User: How does a small protein grip a site that mixes exposed backbone, oily side chains and charges? The target is a bacterial RidA family protein, and the binder has 83 residues.

Target: MRVHEVIHTDKGPAALGPYSQATKLPVGDRSLVFVAGQIPLDPETGELIGGSAGDQAHRVMQNVQVILEAAGSSLDQVLKTTIFLSSMDLFAEVNEAYASYFVDAPPARATVAVAGLPKNVEVEIEVLGYC

Starting binder: HLSKDEQIQQIFNSVADIDREIMKELGFDPPKDVEEHEPARPGNDVYYEAKDLNSGEKQNKLAELARATTEAITKKIIKVLLS

Backbone model:
């Protein structure tokens, strides 16, 4: 018996390893939704998209969005994001794309430059949401 | 009395303070280990860059900080929701 629900949607990229797209944990009369760190994979082909760090951030946020929706959540119900970048030189471009997905009350955010990301991508975003 | 939503908002307005407490718990020395950047919005937006990006030890500590901060925030939110 599991205490959490595994979230899966064909609208997001299939898991490429031993992880779920998201998990959903009941807490009182709400649920917390933990979205696995998303990289800029095309959900139909499973391949990394090309393009700028901004294009990649858009793809990542779109993947986050469909996974949140499959969990019964939405981008309006995000509590915290963690943005992993291959370099802080990418911050302005990634931030411009990221900001376009939040209108009035953006979630708490941490942005971290790291030495290496899966498949040598430039951006990965993990998300804590609720519903 | 604060509503649950107001308590959760206070938690998110305190992200920088939570980060600093976790740095202390993990044994970080911020002047030596990380470069902090001016937050875009005080209290809930933080940025980190290792001062030596090629140092695996500093990068491991930075990833550990990001994970620990999310865990601490999650625990605080769970406590509010279960109250």
């Amino acid at each position: 018996m599991r205490v959490h629900e595994v979230i899966h949607t064909d609208k997001g990229p299939a898991a490429l390893g031993p992880y779920s797209q998201a998990t959903k944990l009941p807490v009182g009369d709400r649920s917390l939704v933990f979205v696995a760190g998303q990289i800029p994979l095309d959900p139909e082909t499973g391949e990394l998209i090309g393009g700028s760090a901004g294009d990649q951030a858009h793809r990542v946020m779109q993947n986050v969005q469909v996974i949140l929706e499959a969990a019964g959540s939405s981008l309006d119900q995000v509590l915290k994001t963690t943005i992993f970048l291959s370099s802080m030189d990418l911050f302005a471009e990634v931030n411009e794309a990221y900001a376009s997905y939040f209108v009035d009350a953006p979630p708490a955010r941490a942005t971290v430059a790291v030495a290496g990301l899966p498949k040598n991508v430039e951006v990965e975003i993990e998300v804590l949401g609720y519903c | 009395h604060l509503s649950k939503d107001e308590q959760i908002q206070q938690i998110f307005n305190s992200v920088a303070d939570i980060d600093r407490e976790i740095m202390k718990e993990l044994g970080f020395d911020p002047p030596k280990d990380v470069e902090e950047h001016e937050p875009a919005r005080p209290g809930n937006d933080v940025y980190y860059e290792a001062k030596d990006l090629n140092s695996g030890e500093k990068q491991n500590k930075l990833a550990e900080l990001a994970r620990a901060t999310t865990e601490a925030i999650t625990k605080k939110i769970i406590k509010v929701l279960l109250s």

Model: It has to cover nonpolar surface while giving partners to the polar groups it takes out of water. The starting binder pairs its second strand with the target backbone at R109, T111 and A113, and lays its second helix across the target's sheet. All structures and binding effects here are computed predictions, with no experimental measurements behind them. Each variant is compared with the parent sequence, the best design up to that point.

User: Is it true that A40E with R41K would leave binding unaffected?

Model: Yes, predicted binding is essentially unaffected. In this binder loop, A40 only grazes target R109, and E40 finds no lasting partner. Binder R41 rests against target P106, whereas K41 sits near the like charge of target R109. The pair brings no net benefit, so the parent sequence stays.

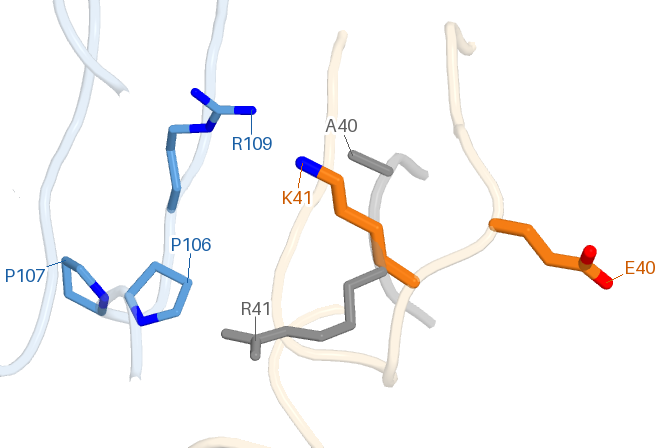
A40E and R41K near target P106, P107 and R109, with old side chains gray, new ones orange and target residues blue. In every panel, a dashed line is a polar contact in that particular model; some don't hold up in repeat predictions, and the text doesn't count them.

User: What's the effect of R41V on binding?

Model: Neutral, as modelled. The short valine hardly reaches target P106, where arginine lies against the ring. That contact seems to contribute little, and the mutation is not kept.

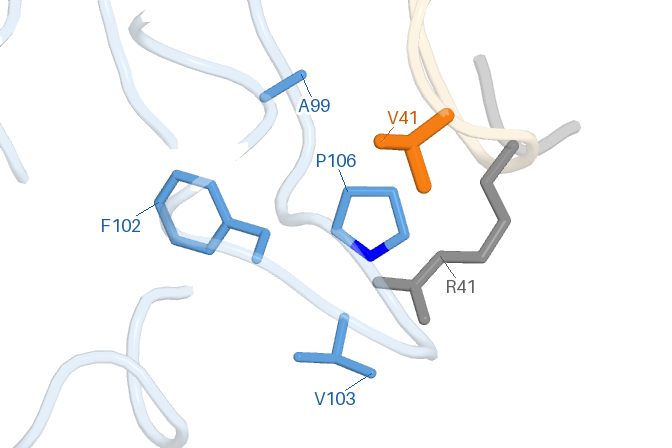
R41V near target A99, F102, V103 and P106, with the old binder laid onto the new pose.

User: What happens when the binder carries V46T and G56V?

Model: Predicted binding improves. Binder T46 keeps valine's backbone hydrogen bonds to target R109 and T111, though it gives up the packing against A110. In the binder's second helix, V56 reaches target A115, where glycine has no stable contact. The added nonpolar contact may help, but neither mutation is tested alone. Both enter the parent sequence.

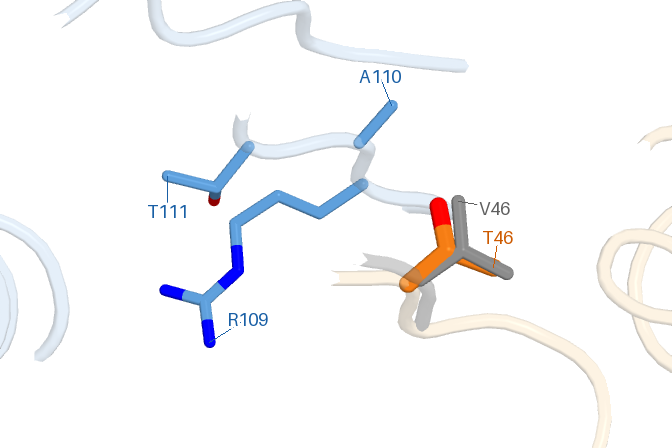
V46T beside target R109, A110 and T111.

User: How does the variant with Y48V and Q59Y fare against that parent sequence?

Model: It fares worse in the prediction and is dropped. Binder Y48 pairs with the backbone of target T111 and A113 and covers V112, while binder Q59 lies against target V114 and A115. The variant cannot be placed reliably, so its contacts are unknown. Shrinking one side chain and enlarging the other may spoil the fit along this stretch.

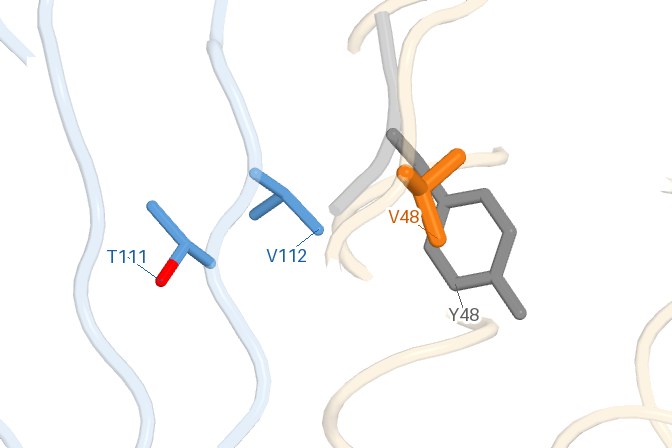
Y48V beside target T111 and V112.

User: Would D45E with Y47E leave binding unaffected?

Model: Yes, essentially, by the calculation. On the binder strand, E45 preserves aspartate's salt bridge to target R109 and also packs against it. Binder Y47 touches target M88, F91 and T111, but E47 retains only F91, and binder V56 loses target A115. Gains and losses may cancel, and neither mutation is kept.

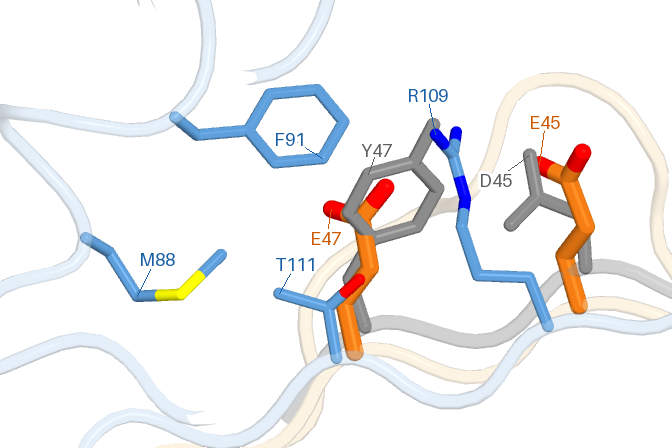
D45E and Y47E with target M88, F91, R109 and T111.

User: What's the effect of Q59W with N60I?

Model: Negative, with a large predicted loss. In the parent sequence's second helix, Q59 fits against target V114 and A115, and binder N60 just brushes A115. No dependable pose emerges for the variant. Two bulky nonpolar groups may suit this target loop poorly, though their effects cannot be separated. Both are discarded.

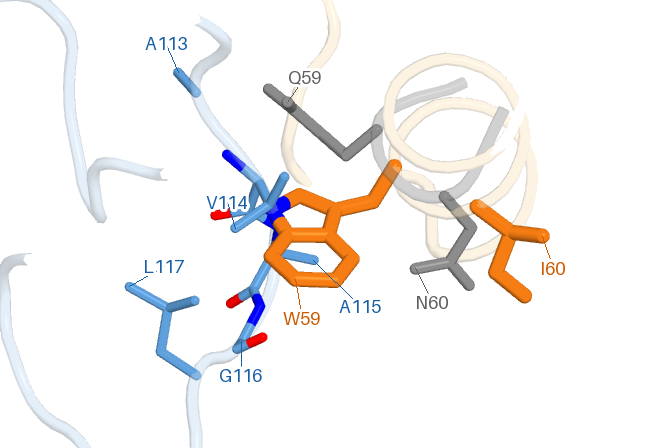
Q59W and N60I near target A113 through L117, with the variant laid onto the earlier design's pose.

User: What happens with R41V now that the parent sequence includes T46 and V56?

Model: Binding is expected to stay level. Valine again keeps only a faint touch on target P106, and binder Y48 loses its packing against target V112. Arginine thus looks dispensable in both backgrounds, but replacing it gains nothing, so it stays.

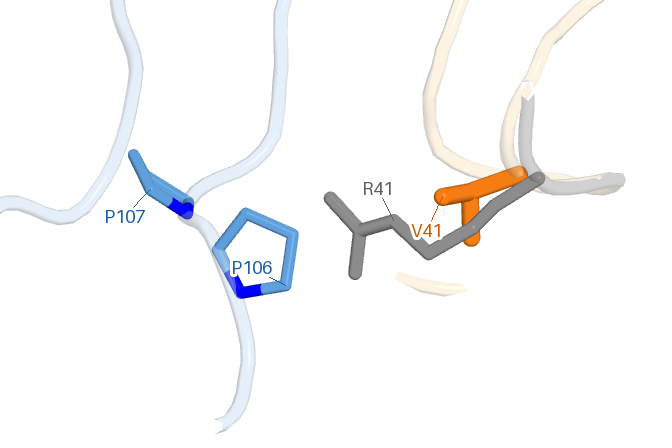
R41V beside target P106 and P107.

User: How does the T74F variant compare with the parent sequence?

Model: It is predicted to fare worse. Binder T74, on the second helix, sits against target F34. An aromatic partner might seem attractive there, but the variant has no trustworthy bound arrangement. The ring may need more room than exists between helix and sheet. Threonine remains.

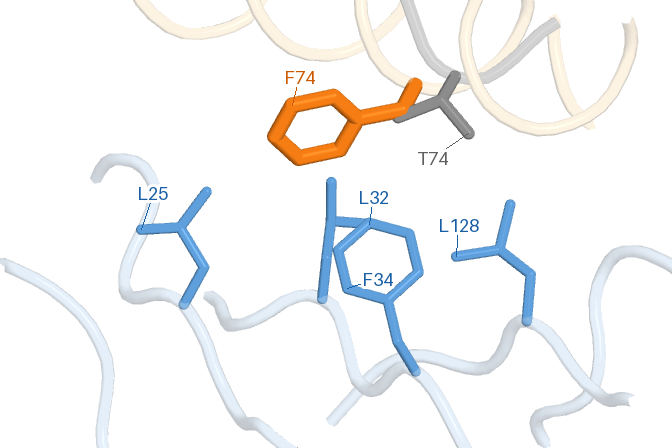
T74F among target L25, L32, F34 and L128.

User: Is it true that Q59V with R67I would leave binding unchanged?

Model: No, predicted binding drops, and the pair is set aside. Binder Q59 contacts target V114 and A115, while binder R67 lies against target F84 and forms a salt bridge with E126. The variant's pose is uncertain, but isoleucine cannot supply that charge. Tyrosine, tryptophan and valine at binder position 59 all accompany losses, which suggests glutamine suits it, although each comes with a second mutation.

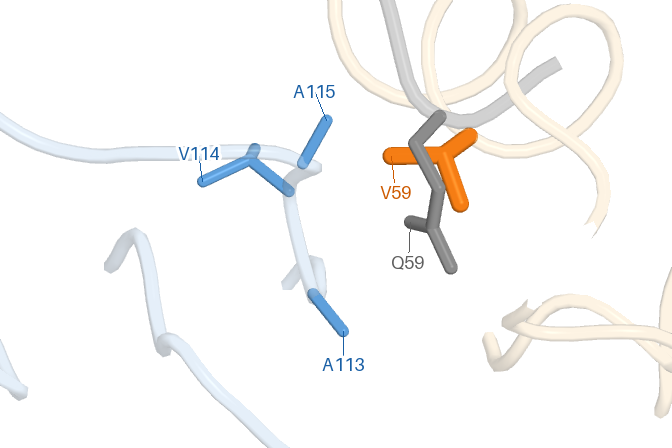
Q59V beside target A113, V114 and A115.

User: What's the effect of L62P?

Model: Negative, as computed. Binder L62 only skims target V112 and A113, so there is little direct contact to lose, yet the variant finds no convincing pose. Proline lacks the backbone hydrogen that a helix uses for bonding, and it plausibly distorts the second helix. Leucine stays.

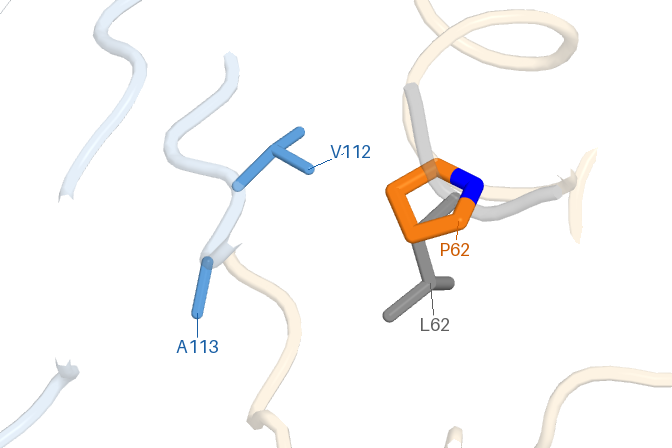
L62P near target V112 and A113.

User: What happens to binding when the binder carries A63T?

Model: It probably stays level, according to the model. Alanine and threonine at this helix position both make only glancing contact with target F84 and V114. Elsewhere, binder D45 gains packing against target R109, while binder Y48 and V56 lose theirs against target V112 and A115. The parent sequence is unchanged.

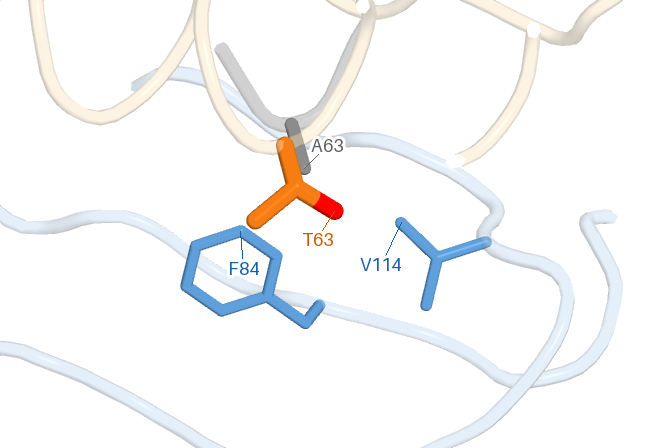
A63T near target F84 and V114.

User: How does the V15Q variant fare?

Model: It fares far better in the prediction. On the binder's first helix, V15 scarcely reaches target A108. The longer glutamine hydrogen bonds to the backbone of target R109, and binder F12 gains contact with target K80. The likely reason for the improvement is that the amide satisfies a polar backbone group, which valine's side chain cannot do. Q15 joins the parent sequence.

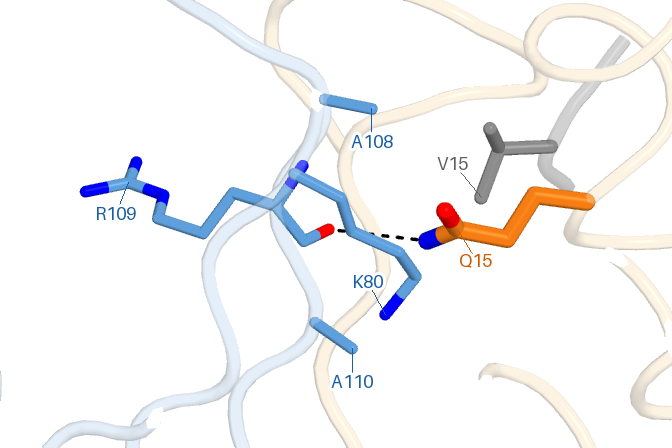
V15Q with target K80, A108, R109 and A110.

User: Would F12L with Y47I leave binding unaffected?

Model: No, predicted binding rises, and both carry forward. Binder L12 keeps phenylalanine's contacts with target L79 and A108 but releases K80, which now hydrogen bonds to binder Q15. Binder I47 keeps target F91 and trades tyrosine's hydrogen bond to target R109 for packing against M88 and T111. Binder H37 also meets target M88.

Meanwhile, binder R41 loses target P106 and P107, and binder T70 loses its hydrogen bond to target K80. Compact aliphatic groups may fit these patches better than rings, but neither mutation can be credited alone.

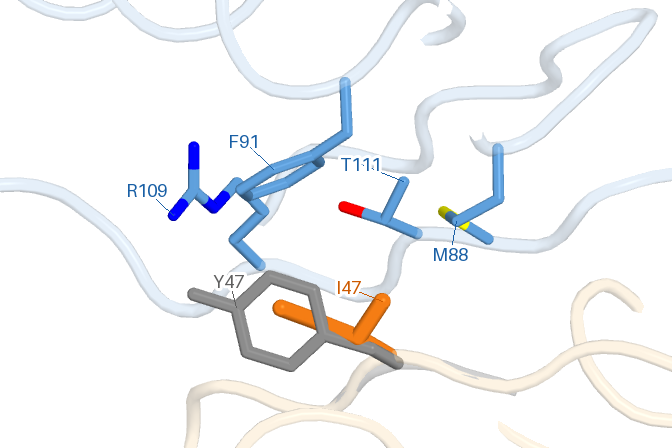
Y47I with target M88, F91, R109 and T111.

User: What does F28L do to binding?

Model: Positive is the prediction. Neither phenylalanine nor leucine at this binder loop position makes lasting contact with the target, so the contacts do not explain the gain. L28 becomes part of the parent sequence.

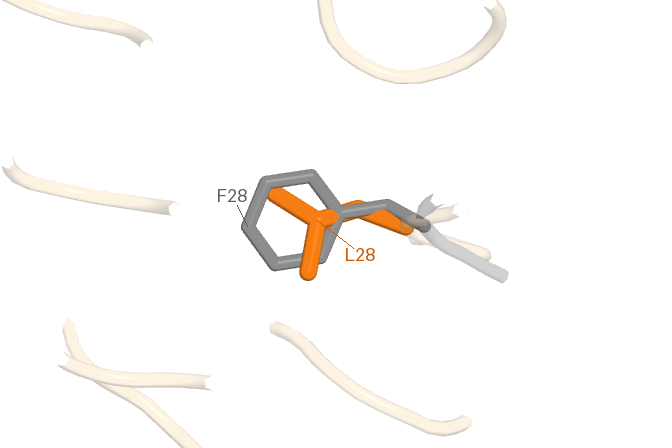
F28L, with no target residue close enough to be drawn.

User: What happens when the binder carries E49D?

Model: Binding is expected to deteriorate, so glutamate stays. Both side chains touch target M88 from the binder strand, and binder A50 even gains a backbone hydrogen bond to target A113 and contact with V114. However, binder H37, I47 and Y48 lose their packing against target M88, T111 and V112, respectively. The shorter aspartate may shift the strand at a cost that the new contacts do not repay.

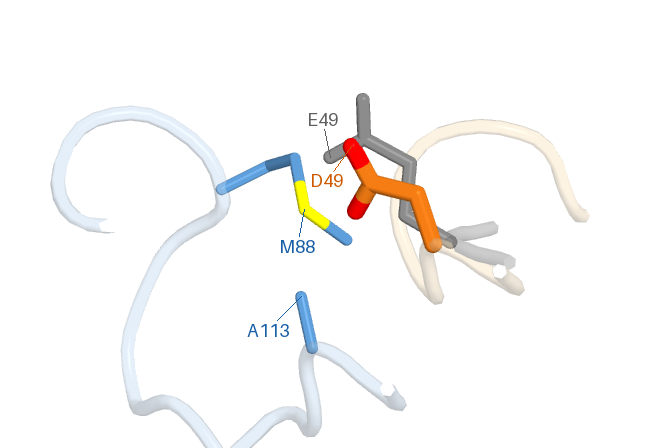
E49D near target M88 and A113.

User: How does the A66Y variant fare against the parent sequence?

Model: It fares far worse, as modelled, and is rejected. Binder A66, on the second helix, nestles against target F84 and V112. Tyrosine reaches target T82, A110, T111 and V112 and hydrogen bonds to the T111 backbone. Yet the F84 contact disappears, binder H37 leaves target M88, and binder T70 loses its hydrogen bond to target T82. The ring probably acts as a wedge, making contacts of its own while disturbing the wider fit.

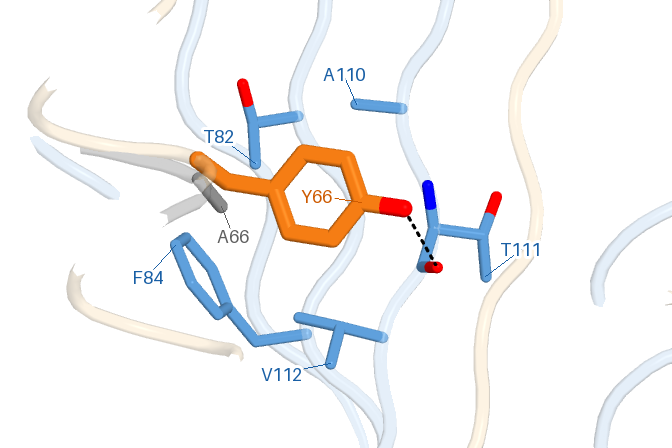
A66Y among target T82, F84, A110, T111 and V112.

User: Which design ranks best overall?

Model: The one carrying F12L, V15Q, F28L, V46T, Y47I and G56V. It is predicted to bind far better than the start, and its interface is modelled with confidence.

Best binder: HLSKDEQIQQILNSQADIDREIMKELGLDPPKDVEEHEPARPGNDTIYEAKDLNSVEKQNKLAELARATTEAITKKIIKVLLS

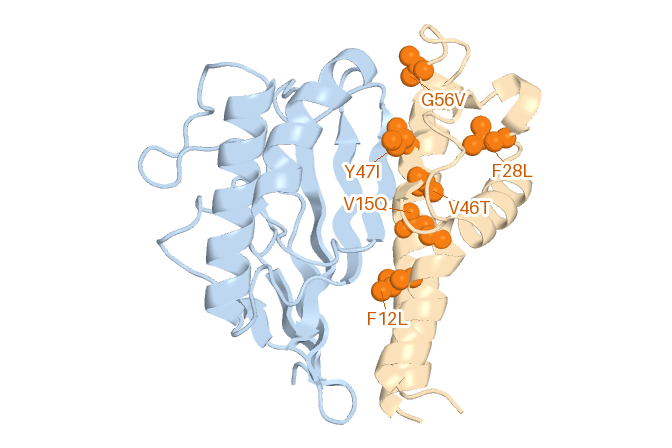
The whole final complex, with the target pale blue, the binder pale orange and side chains that differ from the start as orange spheres.

User: What does this target want from a binder?

Model: The predictions favor backbone pairing from binder N44, T46 and Y48 to target R109, T111 and A113, supported by well-placed polar side chains. Binder Q15, the clearest single gain, reaches target K80 and the R109 backbone. An acid at binder position 45 pairs with target R109, and binder T70 hydrogen bonds to target K80 and T82.

They also favor medium-sized aliphatic groups on the oily patches: binder L12 against target L79 and A108, binder I47 against target M88 and F91, and binder I77, I78, L81 and L82 over the patch around target V27 and L32.

The modelled losses argue for keeping binder E49 and, less certainly, Y48, Q59 and R67, while binder position 41 is tolerant. The changes to avoid are proline within the second helix and large rings at binder positions 66 and 74, where small side chains appear to let the helix sit close against the target's sheet.